A binder for this site on Hfq, a bacterial RNA-binding protein, has to cover oily and aromatic side chains while satisfying the amides, acids and backbone groups scattered among them. The surface is formed by a helix near the start of the target chain and an extended stretch near its end, and the binder is a nanobody of 116 residues. All structures and binding effects here are computed predictions, not experimental findings.

Target sequence: MAAVNIQDNVLQYLKSEREIIKIFLMKGFQIQGTVIDFDTFVILLESEGKKQLIYKHAISTIQLPDNFNLTA

Starting nanobody: QVQLVESGGGLVRTGGSLRLSCAASGSTSNPNFRKWYRQAPGLQREWIATIFSESLQRGASSVEGRFTGSRENEETVYLYLNNLEPEDTAVYYCEVLDPETDERYWGQGTQVTVSS

The two are predicted to dock like this:
Amino acid sequence: MAAVNIQDNVLQYLKSEREIIKIFLMKGFQIQGTVIDFDTFVILLESEGKKQLIYKHAISTIQLPDNFNLTA
Amino acid sequence: QVQLVESGGGLVRTGGSLRLSCAASGSTSNPNFRKWYRQAPGLQREWIATIFSESLQRGASSVEGRFTGSRENEETVYLYLNNLEPEDTAVYYCEVLDPETDERYWGQGTQVTVSS
Repeated sequence: MAAVNIQDNVLQYLKSEREIIKIFLMKGFQIQGTVIDFDTFVILLESEGKKQLIYKHAISTIQLPDNFNLTA
Repeated sequence: QVQLVESGGGLVRTGGSLRLSCAASGSTSNPNFRKWYRQAPGLQREWIATIFSESLQRGASSVEGRFTGSRENEETVYLYLNNLEPEDTAVYYCEVLDPETDERYWGQGTQVTVSS
């Protein structure tokens, strides 16, 4: 059984839907925007008309949109 | 090129349940989330659910809690339809996105018919 990568599936979905999401950074900063692209180490986010390259290791939490549910 | 085959549709009475399946061939790469859509005659296609993994999914508010997705592996996902109503009658489609081209692929669909 091949492994499914939750992070990549969610990030690609957010990129494809152009959803506005909130990212909480270490040290309490937060940024809101849309995922433009990503790779193993970074997320490229567009926020307030500006593009920001966010290193994944600086992220505490990505707040998912409504109606995400766990499969029992 | 990815090929998708939906199956498991049929005729069921109101209150009944069905399990739809979506099998992909030629697609083994991540990202590989799957979406379920449905289309009733004369209506626009409606998003129903997105399956990210064996543990994570997103569902449309219009079907609120009655439909549950699951993922068996990279190739195959399911959609469990519970407490079916006549308004759920539609052709159900499974969709995959090619992450390199942003092109979307669907199968032929599977018909679900709910009788009163």

Residues are numbered sequentially along each chain, not by an antibody scheme. Each trial makes replacements in the best nanobody so far, called the reference.

Trial 1 changes phenylalanine 33 to tyrosine in the CDR1 loop, and glutamine 57 to leucine and glycine 59 to histidine in CDR2. Phe33 lies against the target's Asn9, Gln12 and Tyr13. Gln57 and Gly59 pair backbone to backbone with target Asn69 and Asn67, and Gln57 also hydrogen-bonds to Thr71. The variant's affinity is estimated to be higher than that of the starting design, and it becomes the reference.

Both backbone pairings survive. Leu57 trades the bond to Thr71 for packing against target Leu70 and Thr71, His59 adds a hydrogen bond to Asn69, and Tyr33 keeps the same neighbours, though without a backbone bond to Asn9. Fuller packing along the paired backbones may help, but this trial cannot apportion the credit.

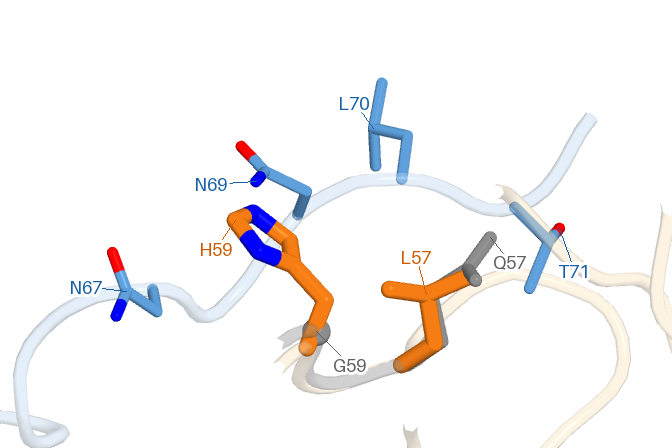
Glutamine 57 to leucine and glycine 59 to histidine, with old side chains gray, new ones orange, and target Asn67, Asn69, Leu70 and Thr71 blue. These views use one predicted model apiece and draw its polar contacts as dashes; the text goes by what most predictions agree on, which may be fewer bonds.

Trial 2 changes proline 31 to histidine in CDR1, with leucine 97 to glycine and proline 99 to glutamate in CDR3. All three touch target Gln12, and Pro31 also meets Asp8 and Asn9. With these replacements in place, predicted binding falls steeply. His31 and Glu99 only graze the helix and Gly97 makes no lasting contact, which suggests a loss of compact nonpolar cover around Gln12.

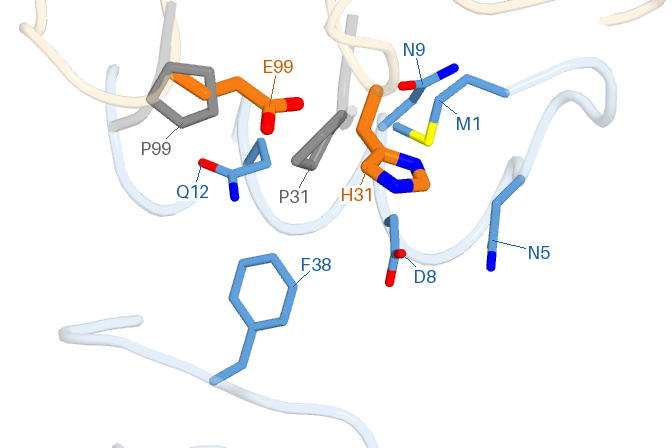
Proline 31 to histidine and proline 99 to glutamate, near target Asp8, Asn9 and Gln12.

Trial 3 changes leucine 56 to asparagine, where CDR2 rests on target Phe68. Relative to the reference, this is predicted to make a far poorer binder. The variant cannot be placed reliably on the target. An amide is probably a poor substitute for a hydrocarbon against the phenyl ring.

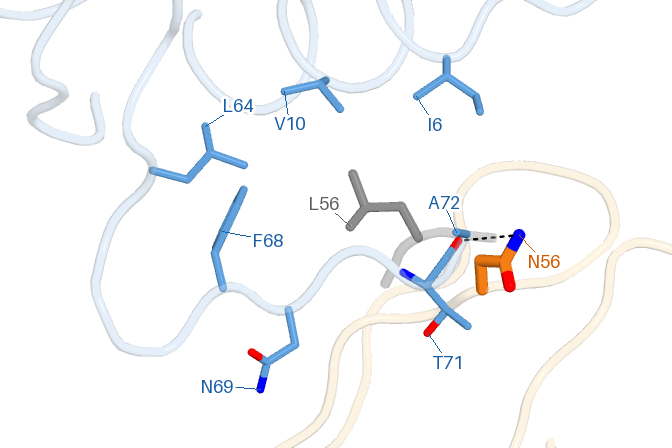
Leucine 56 to asparagine, near target Ile6, Val10 and Phe68.

Trial 4 combines serine 53 to threonine, arginine 58 to isoleucine and leucine 97 to alanine. Ser53 touches target Ile6, and Leu97 touches Gln12. Arg58, in CDR2, lies along the target's Tyr13, Pro65, Asn67 and Phe68, hydrogen-bonds to Tyr13 and the Asp66 backbone, and forms a salt bridge with Glu19. The variant's affinity is estimated to be far below that of the reference. No dependable binding geometry emerges. Isoleucine cannot supply arginine's polar bonds, although the other replacements may share the blame.

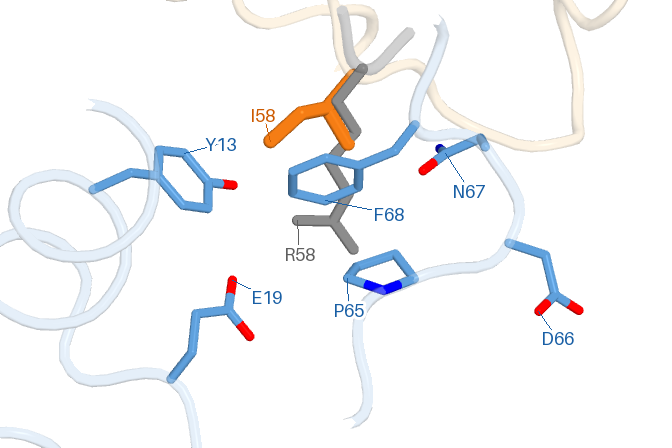
Arginine 58 to isoleucine, near target Tyr13, Glu19 and Phe68.

Trial 5 changes leucine 56 to phenylalanine, at the contact with target Phe68. With the ring in place, modelled binding falls sharply. The complex is too uncertain to show new contacts. Since asparagine also fares badly, the position seems to need leucine's size and shape as well as its nonpolar character.

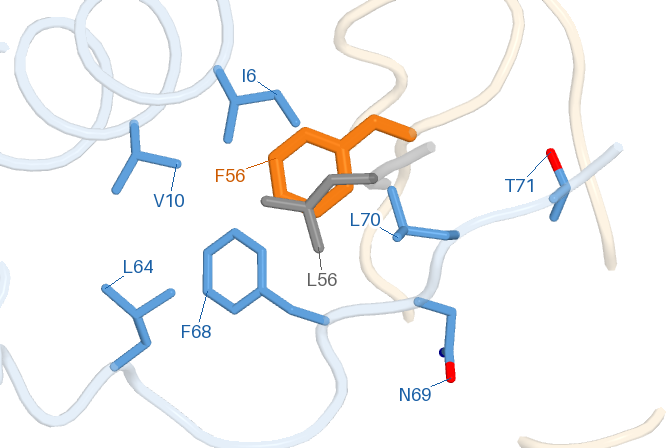
Leucine 56 to phenylalanine, near target Ile6, Phe68 and Leu70.

Trial 6 changes arginine 58 to tyrosine, at the residue that links target Tyr13, Glu19 and Asp66. The result is expected to be a much poorer binder than the reference. Its position on the target is unresolved, but a rigid, neutral ring presumably cannot stand in for a flexible chain with a charged tip.

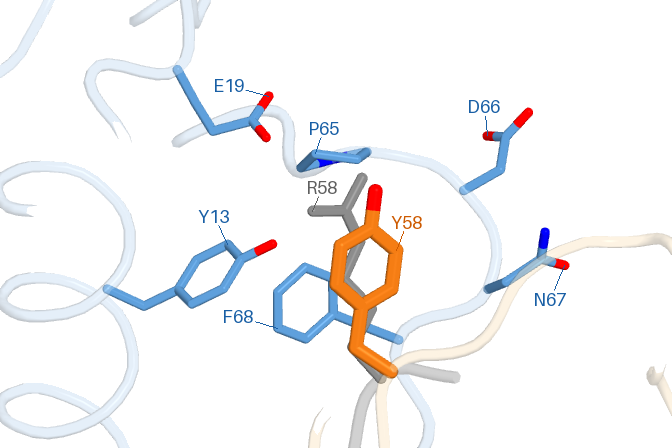
Arginine 58 to tyrosine, near target Tyr13, Glu19 and Asp66.

Trial 7 changes tyrosine 33 to phenylalanine, arginine 58 to threonine and proline 99 to tyrosine. Tyr33 and Pro99 both meet target Gln12, while Arg58 reaches Glu19. Affinity is estimated to be lower than that of the reference. Phe33 and Tyr99 stay on the helix, and Thr58 touches target Tyr13 and Phe68 and hydrogen-bonds to Asn67, but the salt bridge is gone. New contacts with the target's first residues may soften the loss.

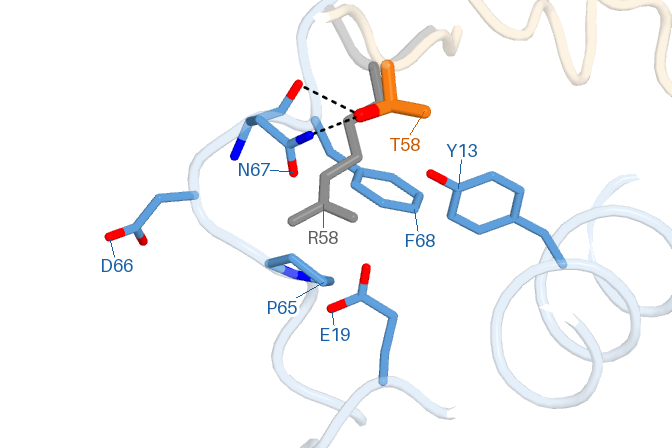
Arginine 58 to threonine, near target Tyr13, Asn67 and Phe68.

Trial 8 changes arginine 58 to methionine, where the old side chain both packs against target Tyr13 and Phe68 and pairs with Glu19. With methionine in place, computed binding falls a long way. Met58 still touches both rings and reaches target Leu70, but the polar bonds vanish and the nanobody shifts, drawing its Pro31 off the helix. Packing alone appears insufficient here.

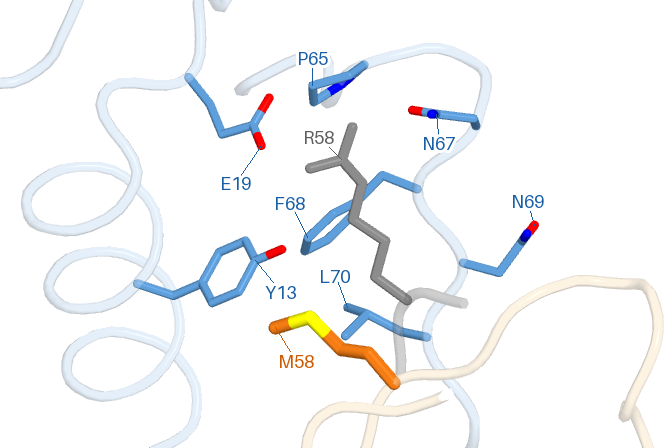
Arginine 58 to methionine, near target Tyr13, Phe68 and Leu70.

Trial 9 combines arginine 58 to glutamate, histidine 59 to tyrosine and proline 99 to tyrosine. On the target, Arg58 engages Glu19, His59 holds Asn67 and Asn69, and Pro99 touches Gln12. Relative to the reference, the set makes a far poorer predicted binder. Glu58 hydrogen-bonds to target Tyr13 and Asn67, while both new tyrosines merely brush the surface. A negative charge near Glu19 and the lost backbone pairing at binder position 59 are both plausible costs.

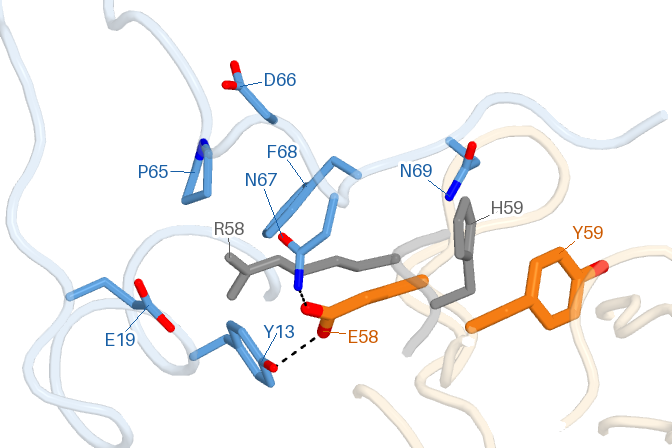
Arginine 58 to glutamate and histidine 59 to tyrosine, near target Tyr13, Glu19, Asn67 and Asn69.

Trial 10 changes phenylalanine 52 to threonine, arginine 58 to isoleucine and proline 99 to threonine. Phe52, in CDR2, sits among the target's Asn9, Val10, Tyr13 and Phe68; Arg58 shares those two rings, and Pro99 meets Gln12. Estimated affinity is much lower than that of the reference. No trustworthy complex results, perhaps because two large side chains that span the helix and the extended stretch shrink at once.

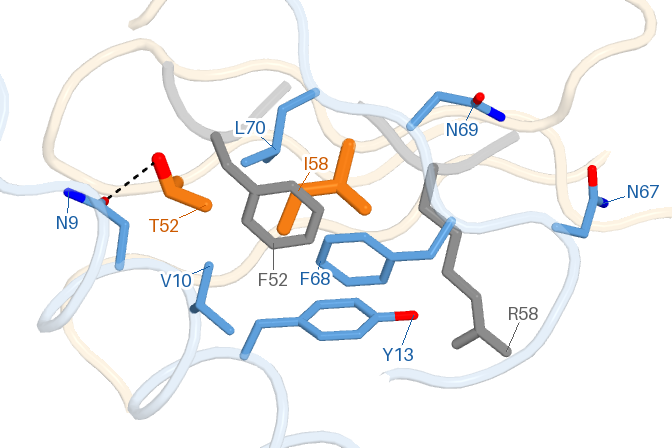
Phenylalanine 52 to threonine and arginine 58 to isoleucine, near target Val10, Tyr13 and Phe68.

Trial 11 changes tyrosine 33 to arginine, arginine 58 to tyrosine and leucine 97 to glycine. Tyr33 and Arg58 both contact target Tyr13, and Leu97 contacts Gln12. With these in place, predicted binding drops heavily. The new contacts cannot be read with confidence, but tyrosine at position 58 is damaging by itself and may be explanation enough.

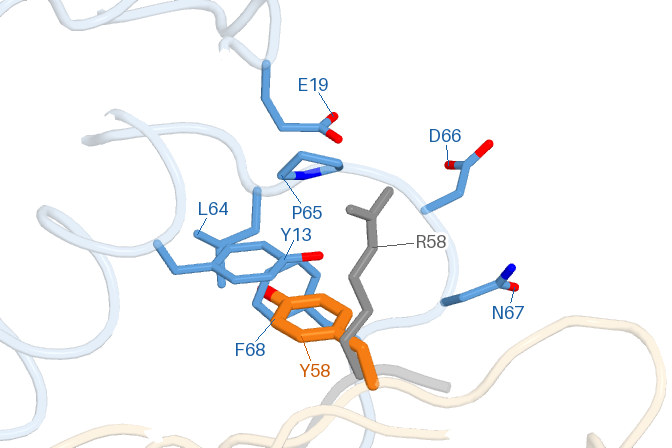
Arginine 58 to tyrosine, overlaid on the reference's pose near target Tyr13, Glu19 and Phe68.

Trial 12 changes phenylalanine 52 to valine, amid target Asn9, Val10, Tyr13 and Phe68. Relative to the reference, the nanobody is modelled as a much poorer binder. Val52 keeps Val10 and Tyr13 but loses Asn9 and Phe68, and the binder's Pro31 and Asn32 give up helix contacts. Valine is probably too short to bridge the two parts of the site.

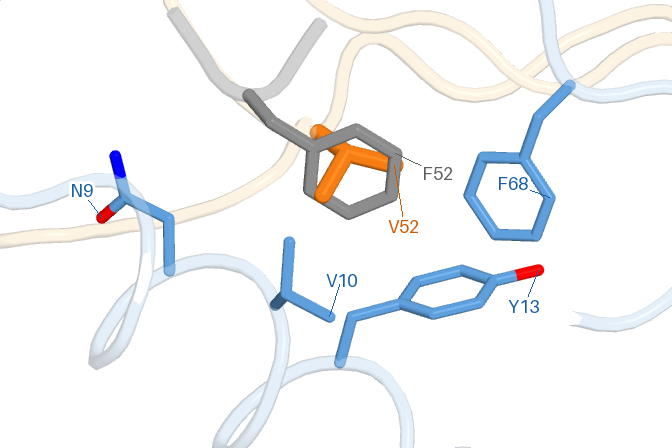
Phenylalanine 52 to valine, near target Asn9, Val10, Tyr13 and Phe68.

Trial 13 changes arginine 104 to histidine, at a CDR3 position that only skims target Ser16. The variant's affinity is estimated to be higher than that of the reference, so His104 is carried forward with the replacements from trial 1. The histidine has no persistent contact with the target, although the binder's Ala24 now touches target Met1. The contacts do not readily explain the gain.

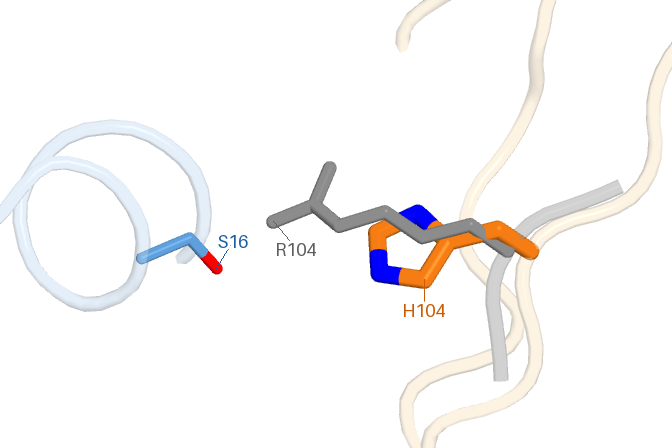
Arginine 104 to histidine, near target Ser16.

Trial 14 changes tyrosine 33 to glutamine. In the new reference, Tyr33 covers target Asn9, Gln12 and Tyr13, and its backbone hydrogen-bonds to Asn9. With glutamine in place, predicted binding falls sharply. Gln33 retains only Tyr13, and binder contacts with target Met1 and Ala3 disappear. A broad ring seems to cover this face of the helix as a slim amide cannot.

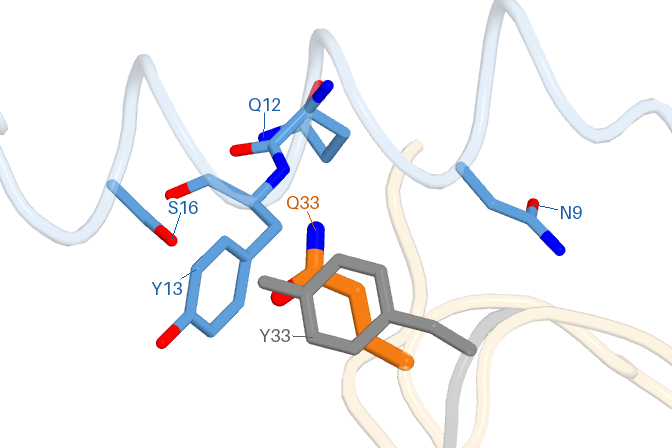
Tyrosine 33 to glutamine, near target Asn9, Gln12 and Tyr13.

Trial 15 changes arginine 58 to glycine, at the side chain bonded to target Tyr13, Glu19 and Asp66. This is predicted to make a far poorer binder than the reference. The variant finds no well-defined position, consistent with glycine offering neither the packing nor the charge of arginine.

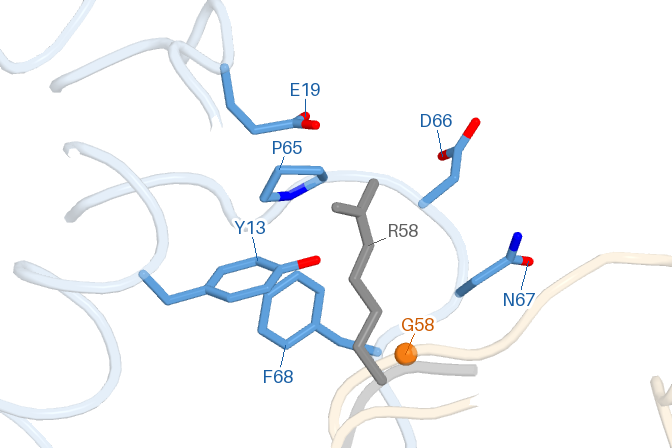
Arginine 58 to glycine, overlaid on the reference's pose near target Tyr13, Glu19 and Asp66.

Trial 16 combines tyrosine 33 to glutamate, lysine 35 to asparagine and serine 55 to alanine. Tyr33 and Lys35 lie against target Tyr13, Lys35 forms a salt bridge with Glu17, and Ser55 pairs with the backbone of target Thr71. Affinity is estimated to be far lower than that of the reference. The bound arrangement is uncertain, but losing a ring and making CDR1 more negative near Glu17 could both contribute.

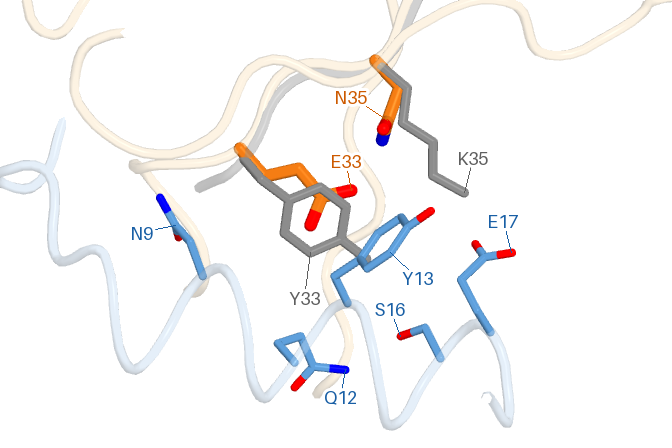
Tyrosine 33 to glutamate and lysine 35 to asparagine, overlaid on the reference's pose near target Tyr13 and Glu17.

Trial 17 changes asparagine 32 to tyrosine in CDR1, where Asn32 hydrogen-bonds to the target's Asn9 and Ala2 backbone. With tyrosine in place, computed binding falls steeply. Tyr32 leans on target Asp8, Asn9 and Gln12 but makes none of those bonds, and contacts with Met1 and Ala3 are lost. The added packing apparently cannot repay the loss of a small, well-placed amide.

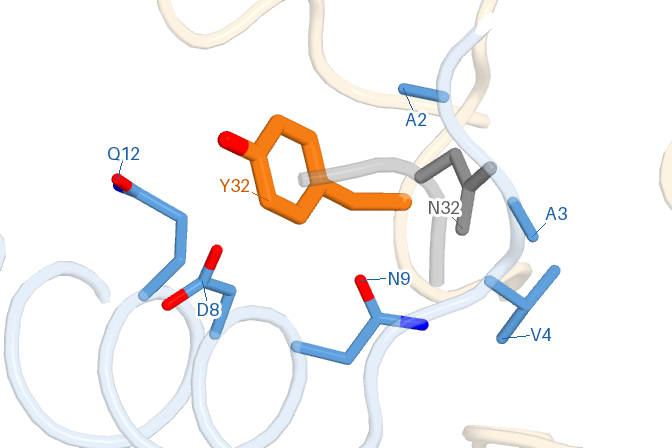
Asparagine 32 to tyrosine, near target Ala2, Asp8, Asn9 and Gln12.

Trial 18 changes tyrosine 33 to phenylalanine, on the ring that covers target Asn9, Gln12 and Tyr13. Relative to the reference, this makes a poorer predicted binder. Phe33 keeps the same neighbours, but its backbone bond to Asn9 is absent, as are several binder contacts with target Met1 and Ala3. The hydroxyl therefore seems useful, though it has no evident partner on the target and may act indirectly.

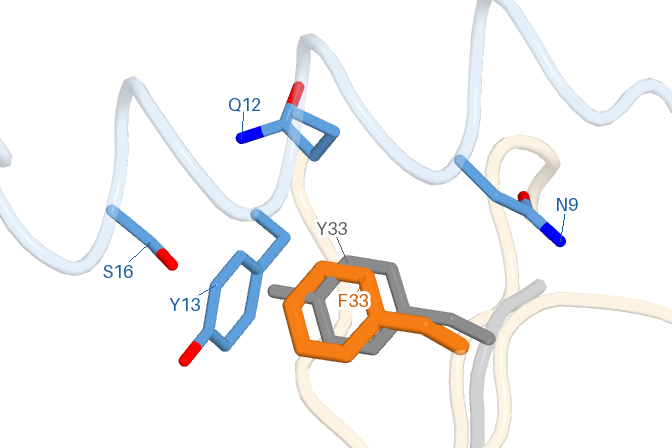
Tyrosine 33 to phenylalanine, near target Asn9, Gln12 and Tyr13.

The best design overall is the variant from trial 13, which carries Tyr33, Leu57, His59 and His104. It is predicted to bind far better than the starting nanobody, and its interface is modelled with confidence.

Final nanobody: QVQLVESGGGLVRTGGSLRLSCAASGSTSNPNYRKWYRQAPGLQREWIATIFSESLLRHASSVEGRFTGSRENEETVYLYLNNLEPEDTAVYYCEVLDPETDEHYWGQGTQVTVSS

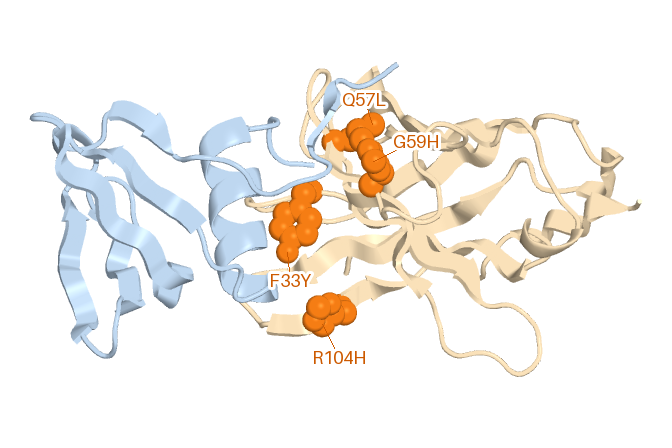
The final complex, with the target pale blue, the binder pale orange, and side chains that differ from the start as orange spheres.

The predictions favor a binder that holds the helix and the extended stretch together, chiefly through CDR1 and CDR2. In CDR2, they call for a large aromatic residue at position 52 between target Val10, Tyr13 and Phe68, leucine at 56 against Ile6 and Phe68, and arginine at 58 to combine packing with hydrogen bonds and a salt bridge to Glu19. The backbone at binder positions 55, 57 and 59 pairs with target Thr71, Asn69 and Asn67. Leu57 and His59 fit this arrangement, though neither is tested alone.

In CDR1, the favored residues are asparagine at 32 for its hydrogen bonds and tyrosine at 33 to cover the helix. The binder's Pro31, Lys35 and Leu97 also look worth keeping, on the weaker evidence of combined replacements, and histidine is preferred to arginine at the peripheral position 104. The predictions disfavor shrinking the rings at 33 and 52, putting a bulky ring at 32 or 56, making 56 polar, and removing or reversing the positive charge at 58.